# Reshaping an antibody against plastocyanin

The target is plastocyanin from a Gammaproteobacteria bacterium: MSAFSFLLVPDLAAETVEVEIYKYQYHPKVVQVRVGDTVRWVNRERRQYHSVQLHRDGSDDEPLDSGYLFPQERWEQTFTQLGRYSYLCGPHPDMSGRVEVVE

The starting binder is an antibody Fv: VH: QVQLVESGGGVVKPGGSLRVSCVVSGFTFSDYDMHWVRQAPGKGLEWVSSISDDGNTTNYAESVKGRFTISRDNAKNSLYLQMNSLRAEDTAVYYCARGIYEIGRGFWFDPWGQGTLVTVSS VL: QAVVTQPPSVSGAPGQRVIISCTGSGSKIVPLDRAHWYQQLPGTAPKLLIYGNNNRPSGVPDRFSGSKSGTSASLAITGLQAEDEADYYCQSSLMDNIYVFGGGTKLTVL

Heavy-chain residues carry the prefix H:, light-chain residues L:, and target residues none. Numbering runs sequentially along each chain. All structures and binding outcomes here come from computation, and none has been measured.

The site is mostly loops, offering positive charge at R46 and R47, ring surfaces at Y49, Y68, F70, P71 and P91, and negative charge at E73. At the start, the heavy chain pairs aspartates with the arginines and sets aromatic rings against F70 and P71, while the light chain covers the region around Y49.

## 1. What does L:K28->Y do?

Predicted binding stays about the same, so the starting design remains the best design so far. In CDR-L1, the lysine has no lasting target contact, whereas the tyrosine and its neighbour L:S27 hydrogen-bond to Y68 through their backbones. However, L:I29 stops resting against Y68 and P91, which may cancel the gain.

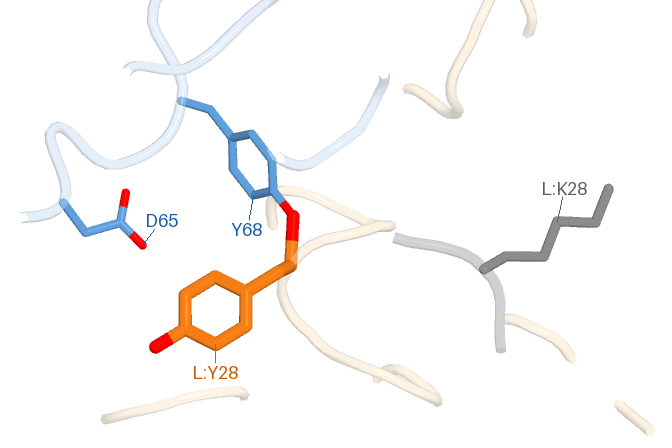
L:K28->Y near D65 and Y68, with the old binder overlaid on the new pose, the old side chain gray, the new one orange and target residues blue. These views use one predicted model apiece and draw its polar contacts as dashes; a bond that most other predictions lack is treated as absent in the text.

## 2. How does H:D54->H/H:I103->G/L:I29->R/L:S93->E fare?

This mutant underperforms badly in silico and is dropped. It cannot be placed reliably on the target, so its contacts are unknown. It removes the side chain lying against Q72 and puts charges where L:I29 meets Y68 and P91 and where L:S93 meets Y49 and F70. Those ring surfaces may tolerate charge poorly, but no single replacement can be blamed.

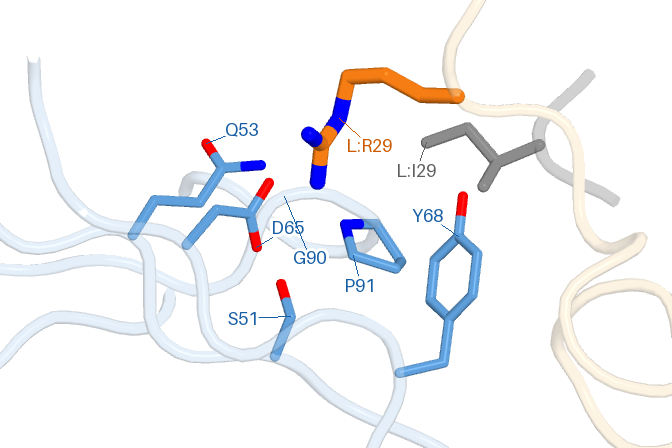
L:I29->R overlaid on the earlier pose, near Y68, G90 and P91.

## 3. What comes of L:K28->Y/L:I29->P/L:M95->K/L:Y99->Q?

The modelled interaction gets stronger, making this the best design so far. In CDR-L3, L:K95 keeps methionine's backbone bond to Y49 and contact with P91, while adding packing against Y49 and a hydrogen bond to the P91 backbone. Lysine's long stem and polar tip plausibly suit that double role. Nearby, L:N97 settles against R47 and L:S93 eases off Y49.

In CDR-L1, L:P29 trades isoleucine's contacts for a backbone bond to Y68, which L:Y28 only grazes. Position L:99 stays out of contact. All four replacements carry forward, their contributions unresolved.

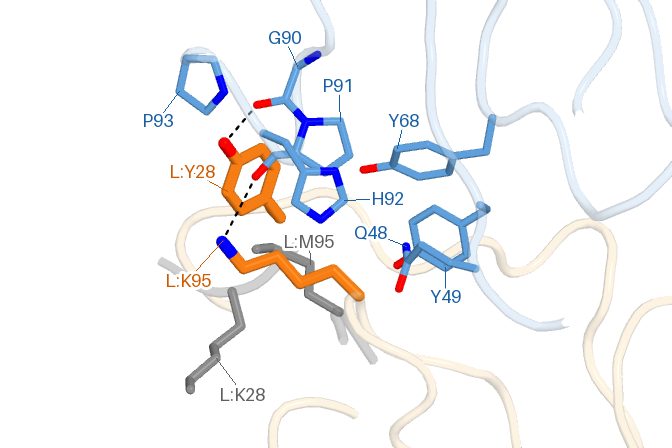
L:M95->K and L:K28->Y with Y49, Y68, P91 and H92.

## 4. What happens with L:P31->W/L:S93->V?

The pair is predicted to weaken binding and is set aside. Compact L:P31 nestles among Y49, Y68 and F70, but tryptophan holds none of these contacts, and the L:P29 bond to Y68 also goes. Valine does lean more firmly on Y49 and F70 than serine, so a poor fit for the bulky tryptophan seems the likelier cause.

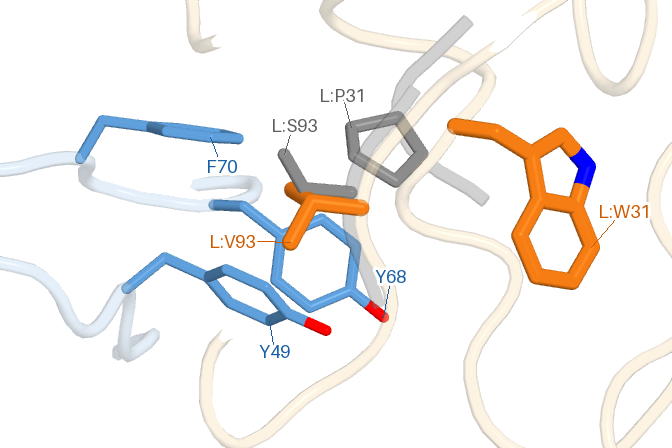
L:P31->W/L:S93->V beside Y49, Y68 and F70.

## 5. Does H:S52->N/H:I103->L change anything?

The modelled interaction gets much weaker, and neither replacement is kept. In CDR-H2, asparagine presses against R47 where serine only brushes it. In CDR-H3, leucine retains isoleucine's contact with Q72 and extends to E73. These contacts do not explain the drop, a reminder that touching more of the target need not help.

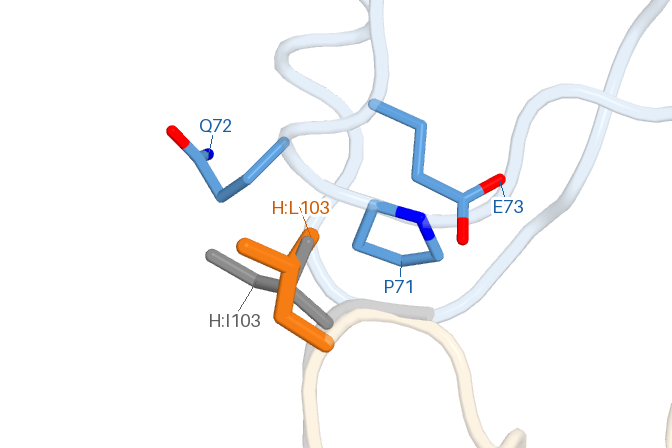
H:I103->L next to P71, Q72 and E73.

## 6. What is the effect of H:D33->F/L:Y28->D?

It is predicted to diminish binding sharply, so the mutant is discarded. Phenylalanine in CDR-H1 lies against R46 and R47 but cannot reproduce aspartate's salt bridge to R47, and H:D53 loses its bridge to that arginine too. L:N97 gains a bond to the Q48 backbone. Lost charge pairing is a plausible cause, although L:D28 also gives up a faint contact with Y68.

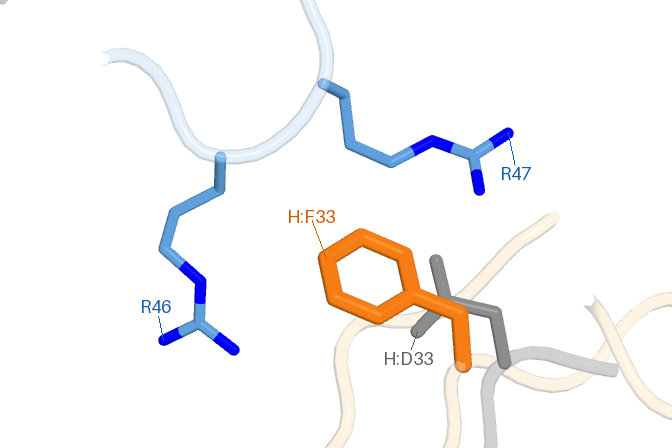
H:D33->F facing R46 and R47.

## 7. Where does H:D53->E/H:Y101->D/L:Y28->R/L:S93->P lead?

The mutant underperforms by a wide margin in silico and is not retained. With no dependable pose, only the old contacts offer clues. H:Y101 covers F70 and P71, a job that a small, charged aspartate seems ill suited to, and H:D53 bridges R46 and R47. The light-chain positions touch the target only lightly, but their replacements could also contribute.

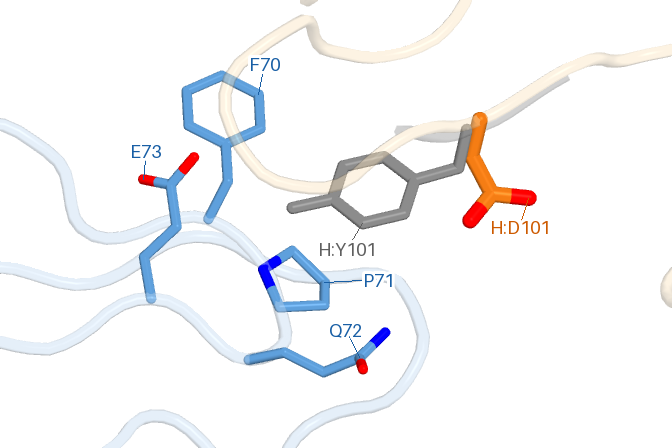
H:Y101->D superimposed on the earlier pose, with F70, P71, Q72 and E73.

## 8. What does the hydroxyl of H:F107->Y do?

It is predicted to weaken binding, so phenylalanine stays. In CDR-H3, H:F107 sits against R47, F70 and P71. Tyrosine adds hydrogen bonds to the R46 and R47 backbones but leaves P71. Elsewhere, H:D54 gains a salt bridge to R46 and L:K95 loses its packing with Y49. The original nonpolar fit appears to be worth more than the new polar contacts.

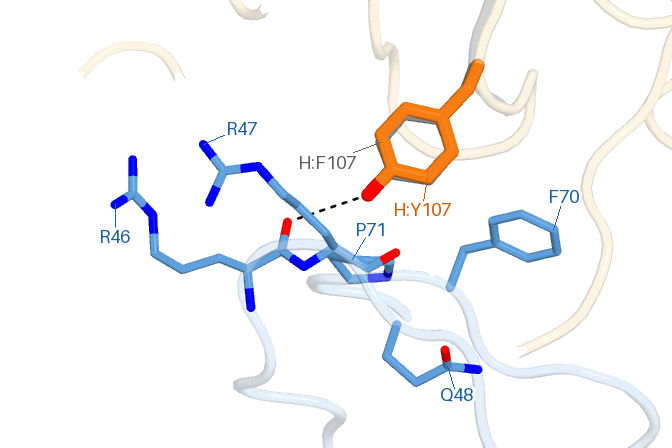
H:F107->Y among R46, R47, F70 and P71.

## 9. How does H:D31->S/L:L94->G compare?

It outperforms the best design so far in silico and takes its place. Neither residue at H:31 in CDR-H1 engages the target, and glycine in CDR-L3 merely skims Q48 as well as the Y49 that leucine brushes.

The larger shifts are nearby: L:S93 now lies against Y49 and F70, while L:K95 and L:N97 lose their packing with Y49 and R47, respectively. Glycine's flexibility may let the loop settle differently, though the heavy-chain replacement could matter too.

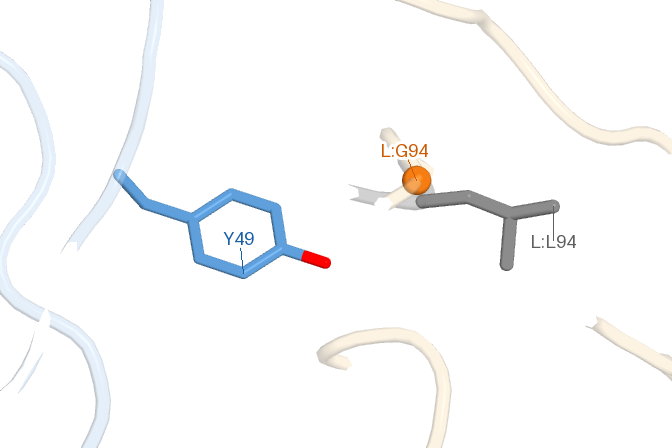
L:L94->G beside Y49.

## 10. What follows from H:R105->N/L:Y28->N?

The modelled interaction gets weaker, and the pair is dropped. In the best design so far, L:Y28 has come to rest on G90 and P91. Asparagine loses that contact, and the L:P29 bond to Y68 and L:K95 packing with H92 also disappear. Position H:105 in CDR-H3 grazes E73 either way, so the missing ring is the more visible suspect, though it is not isolated.

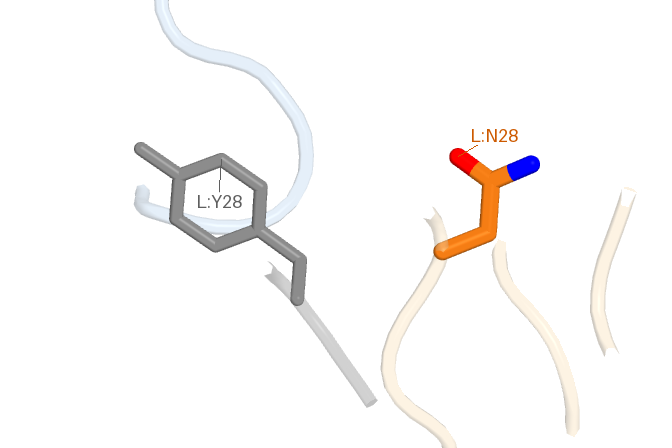
L:Y28->N with the old binder overlaid on the new pose and no target residue close enough to show.

## 11. What about H:D53->S/H:D54->N?

This mutant is predicted to diminish binding and is left behind. In CDR-H2, serine gives up the salt bridge to R47, while position H:54 goes from no stable contact to brushing R46. H:S50 and H:N59 now hydrogen-bond to R47 and H:S52 meets R46, but neutral partners may not make up for the lost negative charge. Light-chain hydrogen bonds to P91 and Y24 vanish as well.

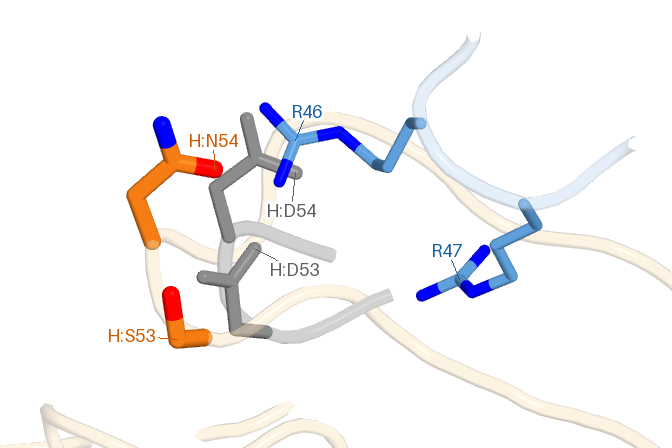
H:D53->S/H:D54->N near R46 and R47.

## 12. How does H:S52->E/L:Y28->S/L:G94->N/L:N97->D turn out?

It comes out roughly level in silico and is not adopted. H:E52 turns a glancing contact into packing with both arginines and a salt bridge to R46, which H:D33 now bridges too. L:D97 swaps a backbone bond to Q48 for a bridge to R47.

In exchange, H:D53 releases R47, L:S28 leaves G90 and P91, and L:P29 loses Y68. Position L:94 stays peripheral. The new charge pairs may simply balance these losses.

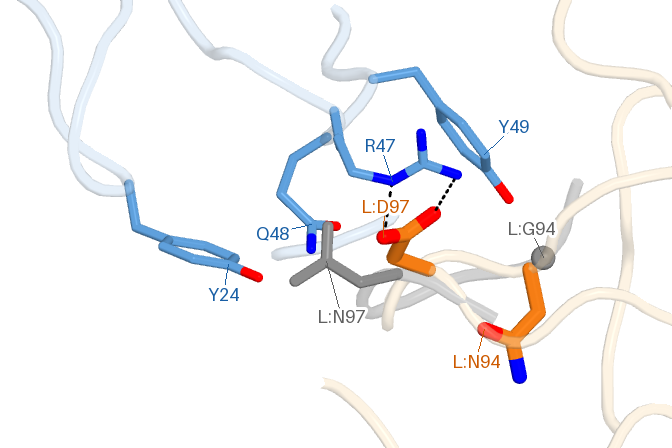
L:N97->D and L:G94->N with Y24, R47, Q48 and Y49.

## 13. What happens when H:Y101->H swaps one ring for another?

The mutant underperforms in silico, so tyrosine is retained. H:Y101 in CDR-H3 lies across F70 and P71 and hydrogen-bonds to the P71 backbone, whereas histidine hardly reaches P71. This lone replacement suggests that the position needs more than aromatic character, probably tyrosine's length and hydroxyl.

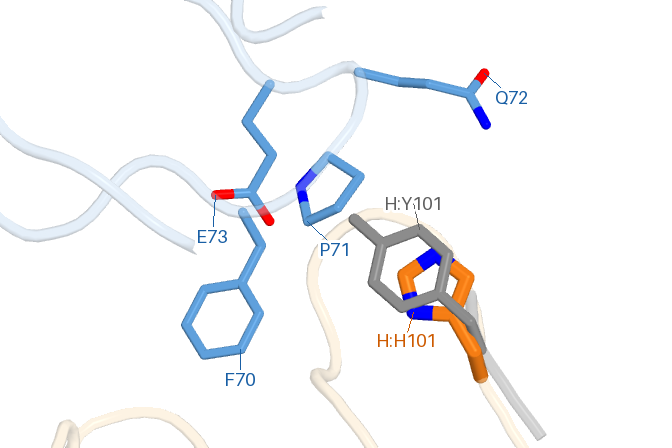
H:Y101->H beside F70, P71, Q72 and E73.

## 14. Does L:I98->T make a difference?

The modelled interaction is essentially unchanged, and isoleucine stays. Neither side chain holds on to the target. Neighbouring CDR-L3 residues gain backbone bonds to Q48 and Y49, while L:K95 loses its P91 bond and H92 contact and H:D53 loses its R47 bridge. Some contacts can apparently be traded at little cost.

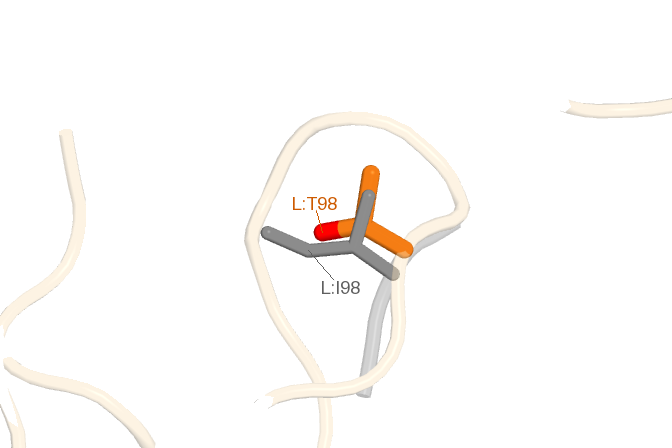
L:I98->T, with no target residue near enough to draw.

## 15. What does H:D33->L/H:G104->L/L:P29->F/L:K95->Q bring?

The combination is predicted to weaken binding greatly and is rejected. No trustworthy pose emerges, so the cause stays open. Every replacement hits a contact: H:D33 bridges R47, the H:G104 and L:P29 backbones bond to E73 and Y68, and L:K95 engages Y49, P91 and H92. Leucine cannot form the salt bridge, and added bulk may disturb the backbone bonds.

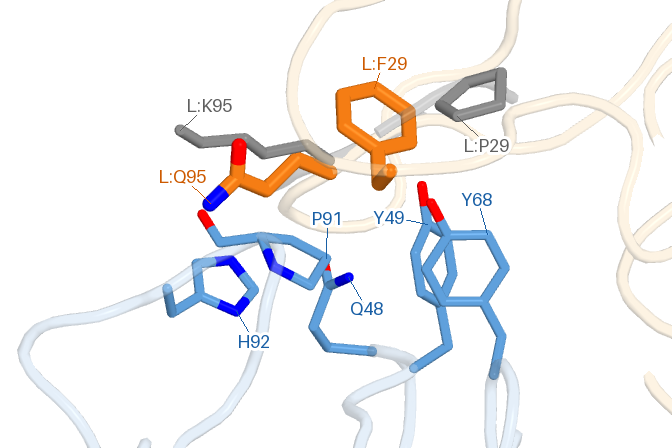
L:K95->Q and L:P29->F overlaid on the earlier pose, with Y49, Y68, P91 and H92.

## 16. How does the design respond to H:N56->G?

Predicted binding holds about steady, and the replacement is not carried forward. This CDR-H2 position has no persistent target contact as either asparagine or glycine. L:K95 slips off H92, apparently without consequence.

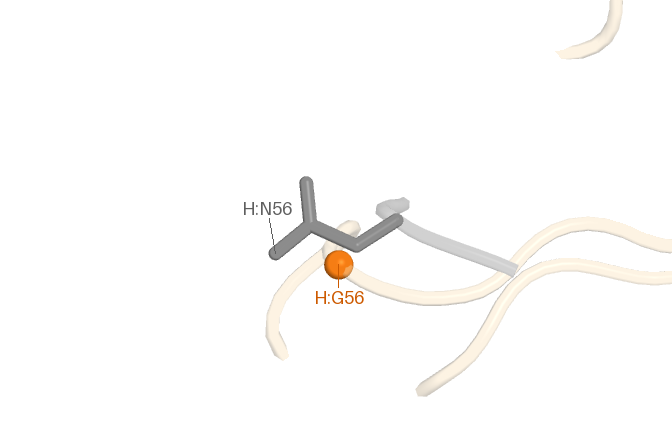
H:N56->G, with no target residue within drawing range.

## 17. What results from H:Y101->I/L:S93->N?

The modelled interaction gets far weaker, so both replacements are dropped. Isoleucine still touches P71 but loses F70 and the hydrogen bond to the P71 backbone. Asparagine keeps serine's contact with F70 but not with Y49. Thinner coverage of these target rings probably outweighs a new salt bridge from H:D54 to R46.

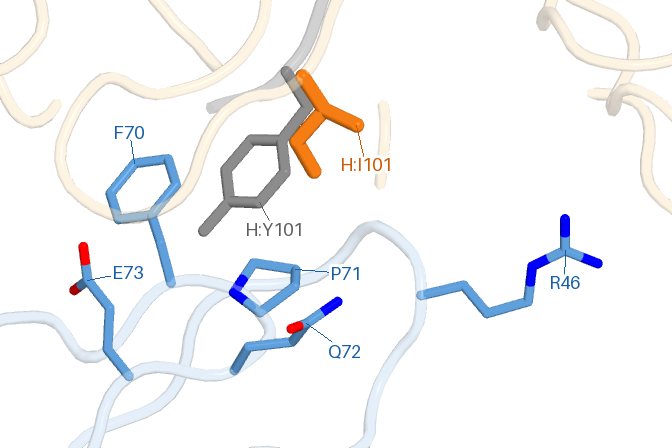
H:Y101->I near R46, F70 and P71.

## 18. What does H:G99->L change?

It is predicted to boost binding, and the mutant becomes the best design so far. Neither glycine nor leucine at this CDR-H3 position makes a stable target contact. Elsewhere, L:S93 gains a backbone bond to Y49 and L:N97 returns to R47, while light-chain contacts with F70, H92 and Y24 are lost. That exchange does not clearly explain the gain. Leucine might help by steadying the loop from within.

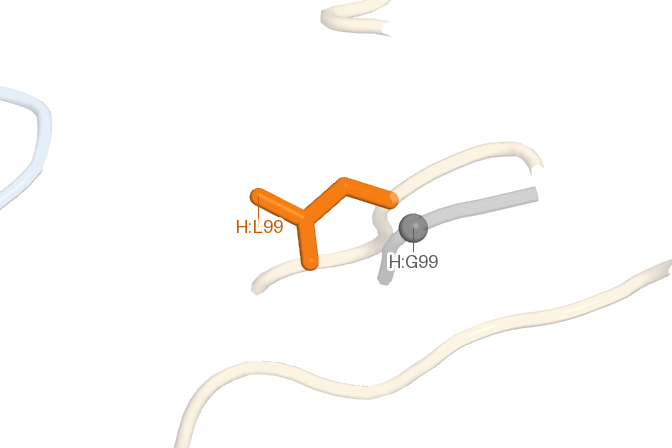
H:G99->L, with no target residue close enough to appear.

## The final design

The overall best is mutant 18: VH: QVQLVESGGGVVKPGGSLRVSCVVSGFTFSSYDMHWVRQAPGKGLEWVSSISDDGNTTNYAESVKGRFTISRDNAKNSLYLQMNSLRAEDTAVYYCARLIYEIGRGFWFDPWGQGTLVTVSS VL: QAVVTQPPSVSGAPGQRVIISCTGSGSYPVPLDRAHWYQQLPGTAPKLLIYGNNNRPSGVPDRFSGSKSGTSASLAITGLQAEDEADYYCQSSGKDNIQVFGGGTKLTVL

It carries H:D31->S/H:G99->L/L:K28->Y/L:I29->P/L:L94->G/L:M95->K/L:Y99->Q. It far outperforms the starting design in silico, and its interface is modelled with confidence.

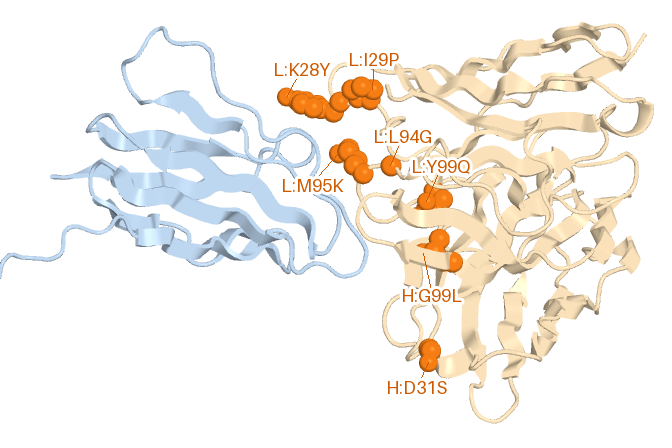
The final complex, with the target pale blue, the binder pale orange and side chains that differ from the start as orange spheres.

## What this target wants from a binder

The predictions favor negative charge opposite R46 and R47, supplied by H:D33 and H:D53. Over F70 and P71 they favor tyrosine at H:101 and phenylalanine at H:107. These ring preferences have especially direct support, since even a conservative single replacement of either underperforms. At the edge of that patch, the final design retains H:I103 against Q72, with the H:G104 backbone and positively charged L:R34 meeting E73.

In the light chain, the predictions favor compact L:P31 among Y49, Y68 and F70, a small serine at L:93, and backbone hydrogen bonds from CDR-L3 to Q48 and Y49. L:Y28 and L:K95 beside P91, L:P29 by Y68 and flexible L:G94 also belong to the favored design, although their benefit appears only in combinations. Leucine at H:99 shows that a residue can improve predicted binding without a steady target contact.

The changes to avoid, by these predictions, are stripping acids from around the arginines, altering the CDR-H3 rings and probably crowding L:31. Extra contacts deserve caution whenever they displace an existing salt bridge or a close fit against the target's rings.